# Editing a minibinder against a UfSP1/2/DUB catalytic domain-containing protein

The target was a UfSP1/2/DUB catalytic domain-containing protein from Culicomorpha.

Target sequence: MSVSKYQLYENIHKHLKPPSDSGVTCLTTENYDYYHYCCDGINDVGFGCGYRTVQSICSMLKKKLNSDKSVPSILDIQKILVRIGDKDERFLNSRSWIGTLEGSYIIDELFNIPCYIIHISHDKKISSKSSDIMKYFKEQGGLIFMGGDSDATAKMITGIHKAQDDKLFLQVVDPHFSQIPKNPQEIVNKGYVKWYAESDDFLENSFYNLCMPKLK

Starting binder: DKEERDKKTRQRLSAILRKILRAFYEDQDEEKAAKYIEEFLKVANEKATPEIKKEFLEKLKEVIENYLGYNL

Predicted structure:
Amino acid sequence: MSVSKYQLYENIHKHLKPPSDSGVTCLTTENYDYYHYCCDGINDVGFGCGYRTVQSICSMLKKKLNSDKSVPSILDIQKILVRIGDKDERFLNSRSWIGTLEGSYIIDELFNIPCYIIHISHDKKISSKSSDIMKYFKEQGGLIFMGGDSDATAKMITGIHKAQDDKLFLQVVDPHFSQIPKNPQEIVNKGYVKWYAESDDFLENSFYNLCMPKLK
Amino acid sequence: DKEERDKKTRQRLSAILRKILRAFYEDQDEEKAAKYIEEFLKVANEKATPEIKKEFLEKLKEVIENYLGYNL
Repeated sequence: MSVSKYQLYENIHKHLKPPSDSGVTCLTTENYDYYHYCCDGINDVGFGCGYRTVQSICSMLKKKLNSDKSVPSILDIQKILVRIGDKDERFLNSRSWIGTLEGSYIIDELFNIPCYIIHISHDKKISSKSSDIMKYFKEQGGLIFMGGDSDATAKMITGIHKAQDDKLFLQVVDPHFSQIPKNPQEIVNKGYVKWYAESDDFLENSFYNLCMPKLK
Repeated sequence: DKEERDKKTRQRLSAILRKILRAFYEDQDEEKAAKYIEEFLKVANEKATPEIKKEFLEKLKEVIENYLGYNL
């Protein structure tokens, strides 16, 4: 069970405005808590971003389903992965990363919710899947776990914007904030909640997997 | 005992499904995925009760449909 040091901020993406005035914006319609490094007293700097992203998504599922299940701790997540046979016992209490597949296993095991996974190969732009991402937000209104190979940072996607000139932006909630925040605006001002431009903010030499819980 | 066999069969089918997912999304290797799909089908046909077979064939169908983009 994860026990945070302060009341985590809900729906922190709502502090952002769209990156352009005209275009199409699709956002999550679900409620979630922002999990980030060290938020529960566990020092996970350097390895915890996948765990924190899964925790934020689990907080959404708990709220949506009115579940009595607690949001799992990092150790709880590790125990689940060992129990189902995905990892061996050496994984317990390790500082090993988890990625989008592990996230999908945790979500399915805890909530019996399958995930759709979109793969964006090294030679493709995120915009090659923009219609699928927009459809997910329009029809499901959920949250996306994004991970990759050389871009090893796990992050949560809360929305997508296609500008009139076809520039694509993903709204990112980044778990790498590692302090006790004074207020939500501090997190935004430090760049942990912001719109990422497809052209600027993603690695060209990385693939990406987008894990999308099927809420409907 | 039947309950223990069924539990082991479910665990084995689940493990193969995870191998299929890793072949698709981490290895990007459809031939490797196809080999794991063959293994999955063999185990389901040889070891699973009708109830387990139905359950796990539906899970496999979902994995394949998601990979091909049918279900979003």

All structures and binding outcomes described here were predicted by computation, and none was measured in an experiment.

## Round 1: N66W+Y70L

N66W+Y70L was predicted to weaken binding. On the binder's third helix, N66 had rested against target Y116; the larger tryptophan also reached I117 and M212 and hydrogen-bonded to the I117 backbone. Position 70 had no lasting contact either way. Meanwhile, binder R18 lost its salt bridge to target D86, and binder L21 left target L101, which may have outweighed the additions.

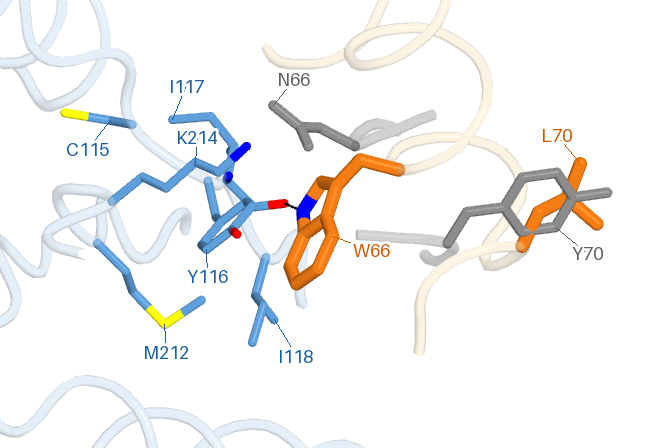
N66W+Y70L near target Y116, I117 and M212, with old side chains in gray, new ones in orange and target residues in blue. Dashes in these pictures mark polar contacts in a single prediction; the discussion ignores those that don't recur across predictions.

## Round 2: Q28G+N71S+L72Q

Q28G+N71S+L72Q brought a predicted loss. Glycine, lacking a side chain, gave up the binder loop's hydrogen bond to target H119 and its packing with H119 and F207. Binder S71 gained a backbone hydrogen bond to target K129, but the polar Q72 abandoned the terminal leucine's contacts with target Y116, I118, D132 and K135.

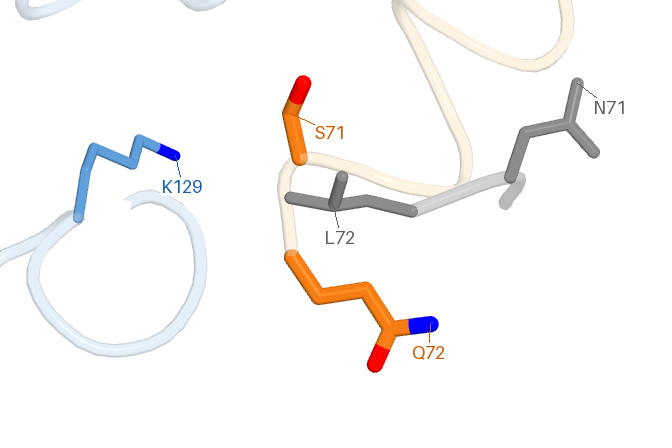
N71S+L72Q beside target K129, with the old binder overlaid on the new pose.

## Round 3: L21V+Q28Y

The predicted effect of L21V+Q28Y was strongly negative. In the first helix, L21 had leaned on target L101, which the shorter valine only grazed. Binder Y28 still met target H119 but lost the hydrogen bond and the F207 contact. The binder's R18 salt bridge also disappeared.

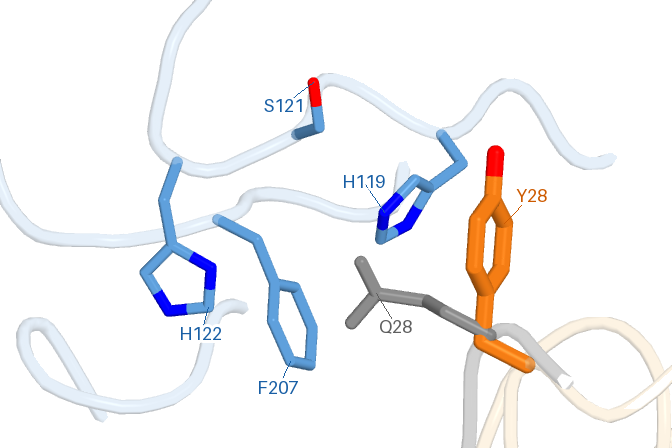
Q28Y with target H119 and F207.

## Round 4: R18M+N66Q

R18M+N66Q was predicted to be very harmful. Methionine packed against target D86, L101, E102 and Y105, but lacked arginine's salt bridge to D86 and hydrogen bond to the I84 backbone. Although binder Q66 hydrogen-bonded to the backbone of target C115 and I117, the pose moved and binder L72 lost much of its hold.

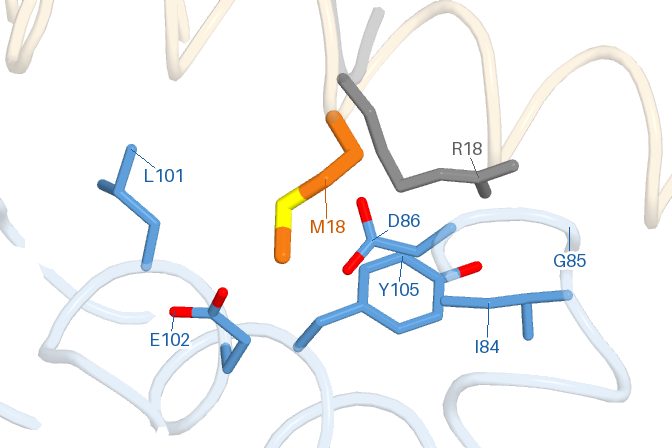
R18M among target I84, D86, L101, E102 and Y105.

## Round 5: R18Y+Y25T

R18Y+Y25T was far inferior by the score. In the first helix, Y25 had covered target L101, I117 and H119 and hydrogen-bonded to the I117 backbone. The variant could not be placed reliably, perhaps because both that broad ring and the charge of binder R18 were gone.

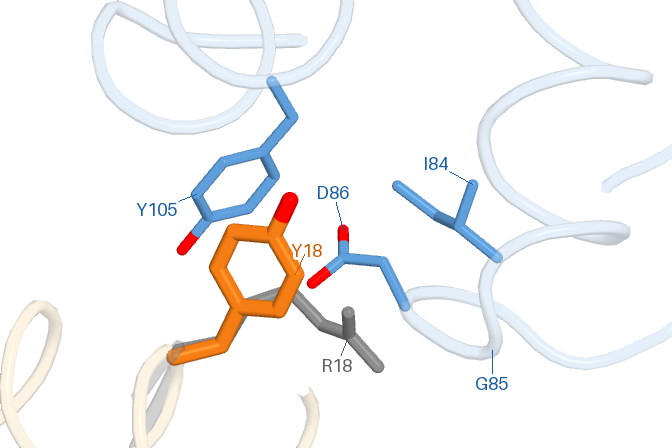
R18Y near target I84, D86 and Y105, with the variant overlaid on the earlier pose.

## Round 6: Q28G+N45D+L72Q

Q28G+N45D+L72Q was predicted to be harmless but offered no gain, so the start remained the best design so far. Binder positions 28 and 72 shed their contacts as in round 2, while position 45, in the second helix, stayed off the target. This time the binder repositioned, bringing its Y70 onto target Y116 and I118, which may have compensated.

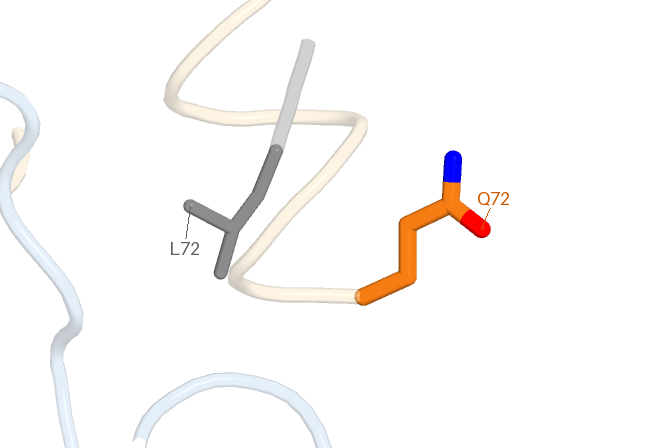
L72Q with the old binder overlaid on the new pose and no target residue close enough to draw.

## Round 7: L21W+Y25Q+Q28I

A large predicted loss followed L21W+Y25Q+Q28I. The original residues had together spanned target L101, I117, H119 and F207. No dependable pose emerged, so crowding by tryptophan and removal of the tyrosine ring remained only possible explanations.

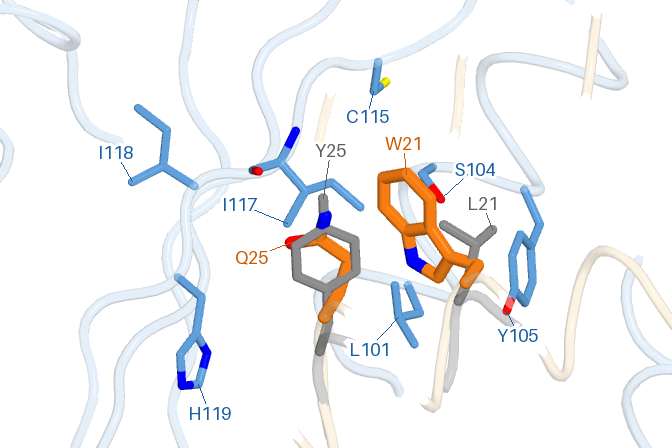
L21W+Y25Q near target L101, I117 and H119, superimposed on the earlier pose.

## Round 8: N66V+G69W

N66V+G69W was predicted to weaken binding greatly. Valine kept the contact with target Y116, while tryptophan found no steady partner. Binder R18 lost its salt bridge and binder L21 its packing. Valine's branched side chain also tends to suit helices poorly, though neither edit could be blamed alone.

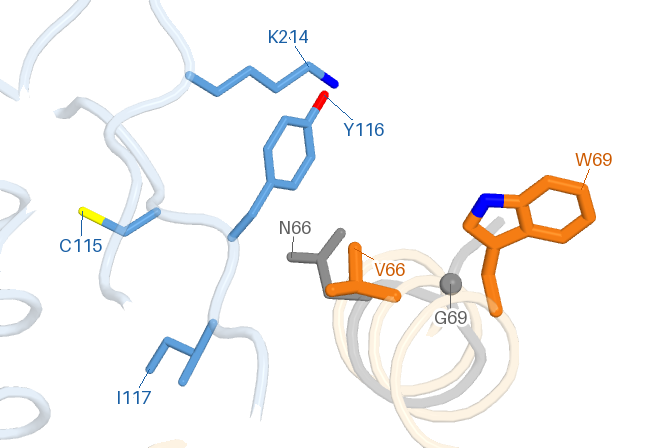
N66V+G69W with target C115, Y116, I117 and K214.

## Round 9: E26A+L72V

For E26A+L72V, the predicted effect was sharply negative. Alanine in the first helix removed a negative charge close to target E102, but also the packing against L101. The terminal valine merely brushed target K129. Lost packing probably outweighed any relief from repulsion.

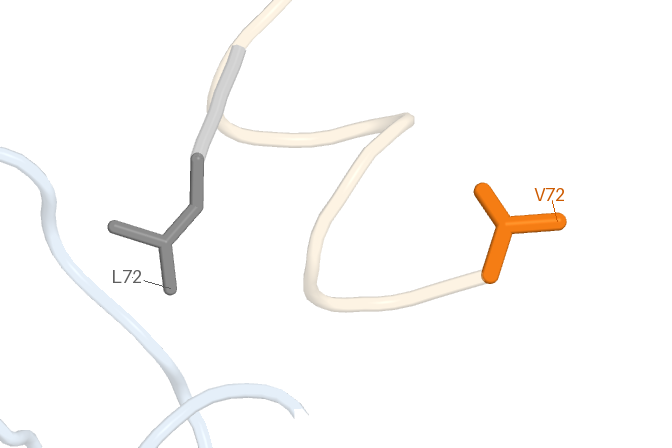
L72V with the old binder superimposed on the new pose and no target residue within drawing range.

## Round 10: Y25V+N66I+L72V

Y25V+N66I+L72V was inferior by the score. Binder V25 still touched target L101 and H119 but, with no ring or hydroxyl, lost the packing and hydrogen bond to I117. In the altered pose, binder I66 met target I117 instead of Y116, binder V72 was disengaged, and the binder's R18 salt bridge broke.

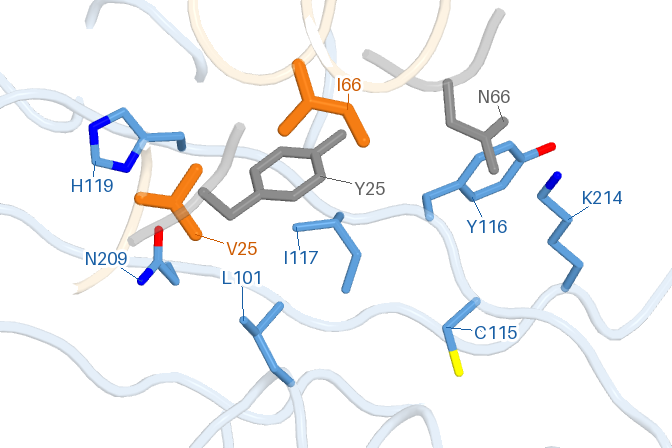
Y25V+N66I with target L101, Y116, I117 and H119.

## Round 11: Q28L+E58K+N66W

Q28L+E58K+N66W was predicted to strengthen binding and became the best design so far. Leucine dropped glutamine's hydrogen bond but kept the packing with target H119 and F207, whose rings suit a nonpolar neighbor. Binder K58, in the third helix, made no lasting contact. Binder W66 engaged target Y116, I117 and M212, with the same losses elsewhere as in round 1, suggesting that its companion edits made the difference.

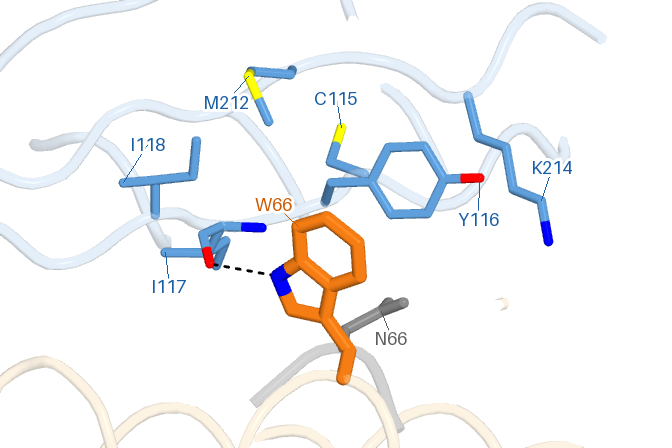
N66W beside target Y116, I117 and M212.

## Round 12: Q11E+L41I+Y70L

Adding Q11E+L41I+Y70L gave a predicted gain, and all three were carried forward. Binder positions 11 and 41, in the first and second helices, stayed clear of the target. Where tyrosine had been unengaged, L70 settled against target Y116, I118 and D132 and formed a backbone hydrogen bond with K129. This largely hydrophobic fit plausibly helped, but it had not formed in round 1, so it apparently depended on the surrounding sequence.

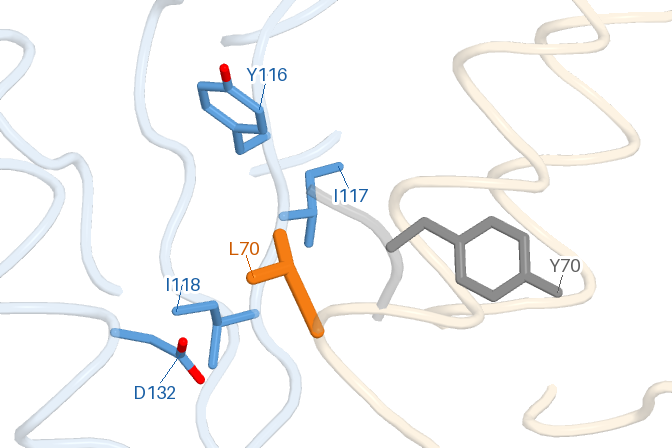
Y70L near target Y116, I118 and D132, with the old binder overlaid on the new pose.

## Round 13: R22I+Y25P+E62D

R22I+Y25P+E62D was predicted to be highly harmful. Binder R22 had formed salt bridges with target D86 and E102, whereas binder E62 had only skimmed target P114. No trustworthy pose remained, possibly because isoleucine removed the charge while proline replaced the tyrosine ring and strained the first helix.

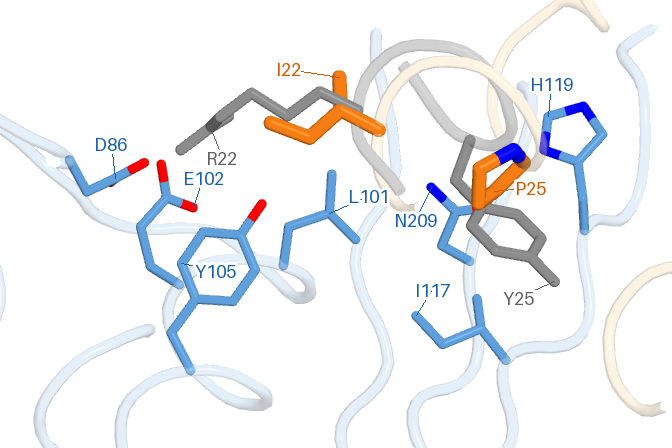
R22I+Y25P near target D86, L101, E102 and H119, overlaid on the earlier pose.

## Round 14: R18Q+R22P+L70F

R18Q+R22P+L70F produced a steep predicted loss. It removed both arginines facing target I84, D86 and E102, put proline inside a helix, and enlarged the side chain that had met target Y116 and I118. The binder's placement was too uncertain for contacts to explain the result.

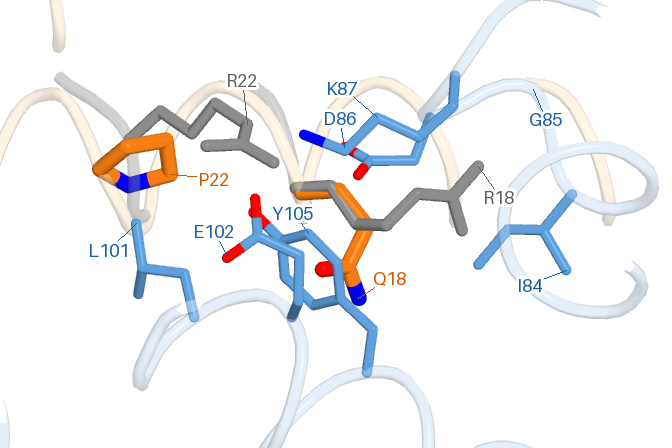
R18Q+R22P near target I84, D86, E102 and Y105, superimposed on the earlier pose.

## Round 15: R22D+L28I+K59S

By the score, R22D+L28I+K59S was far inferior to the best design so far. Binder L28 had lain against target H119 and F207, and binder K59 had just reached target N112. Aspartate at position 22 would likely repel the acidic target residues D86 and E102, though no reliable pose was available to show it.

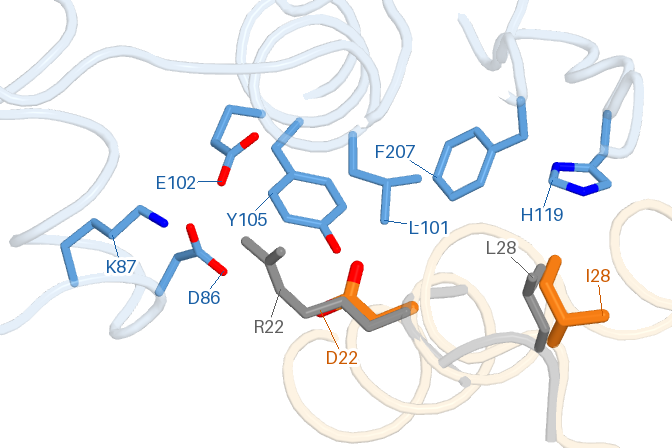
R22D+L28I near target D86, E102, H119 and F207, overlaid on the earlier pose.

## Round 16: W66E+L70F

The predicted effect of W66E+L70F was negative. Binder W66 had by then spread across target P114, C115, Y116 and K214; glutamate kept the Y116 packing and formed a salt bridge with K214. Binder F70 lost leucine's contacts altogether. The new charge pair apparently could not replace so much packing.

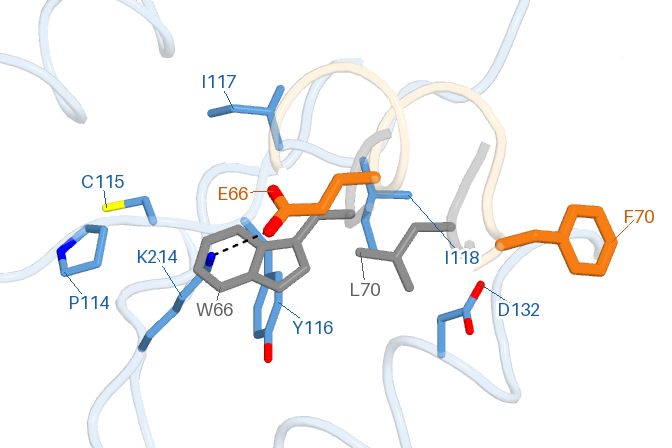
W66E+L70F with target P114, Y116, I118, D132 and K214.

## Round 17: F56Y+L68I

F56Y+L68I was predicted to be helpful, and both edits were kept. One added a hydroxyl and the other changed a side chain's branching, both in the third helix. Neither position steadily touched the target before or after, so the contacts did not explain the gain.

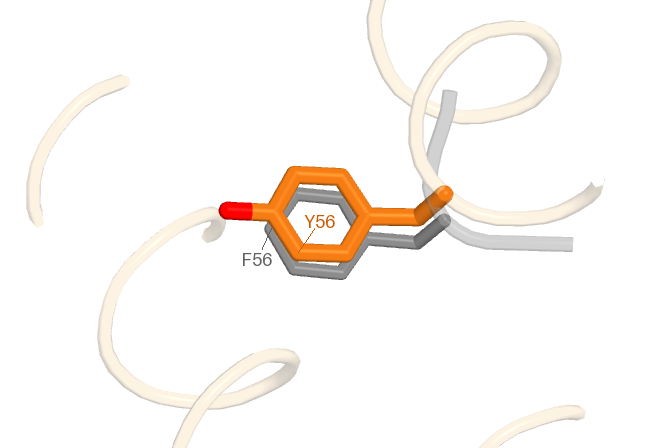
F56Y, with no target residue near enough to draw.

## The final design

The best design overall carried Q11E+Q28L+L41I+F56Y+E58K+N66W+L68I+Y70L. It was far superior to the start by the score, with a confidently predicted interface.

Final binder: DKEERDKKTRERLSAILRKILRAFYEDLDEEKAAKYIEEFIKVANEKATPEIKKEYLKKLKEVIEWYIGLNL

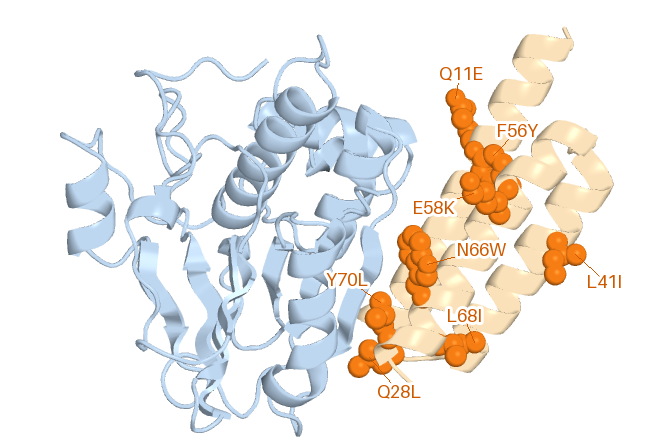
The final complex, with the target in pale blue, the binder in pale orange and side chains that differ from the start as orange spheres.

## What this target wanted from a binder

On the binder's first helix, the predictions favored R18 against target I84 and Y105, a positive R22 paired with target D86 and E102, and an aromatic, hydrogen-bonding Y25 over target L101, I117 and H119. Every variant that altered these positions brought a predicted loss, though each carried several edits.

Elsewhere, the favored combination placed a nonpolar binder L28 on target H119, a broad aromatic W66 across target P114, C115, Y116 and K214, and an aliphatic L70 on target Y116 and I118. The binder's polar N71 added hydrogen bonds to the backbone of target I117 and H119. Context mattered, since N66W+Y70L alone had been a predicted loss.

The predictions disfavored variants with proline in the binder's first helix, an acid at position 22 or phenylalanine at 70, and generally those that surrendered packing on target Y116 and I118 without replacing it.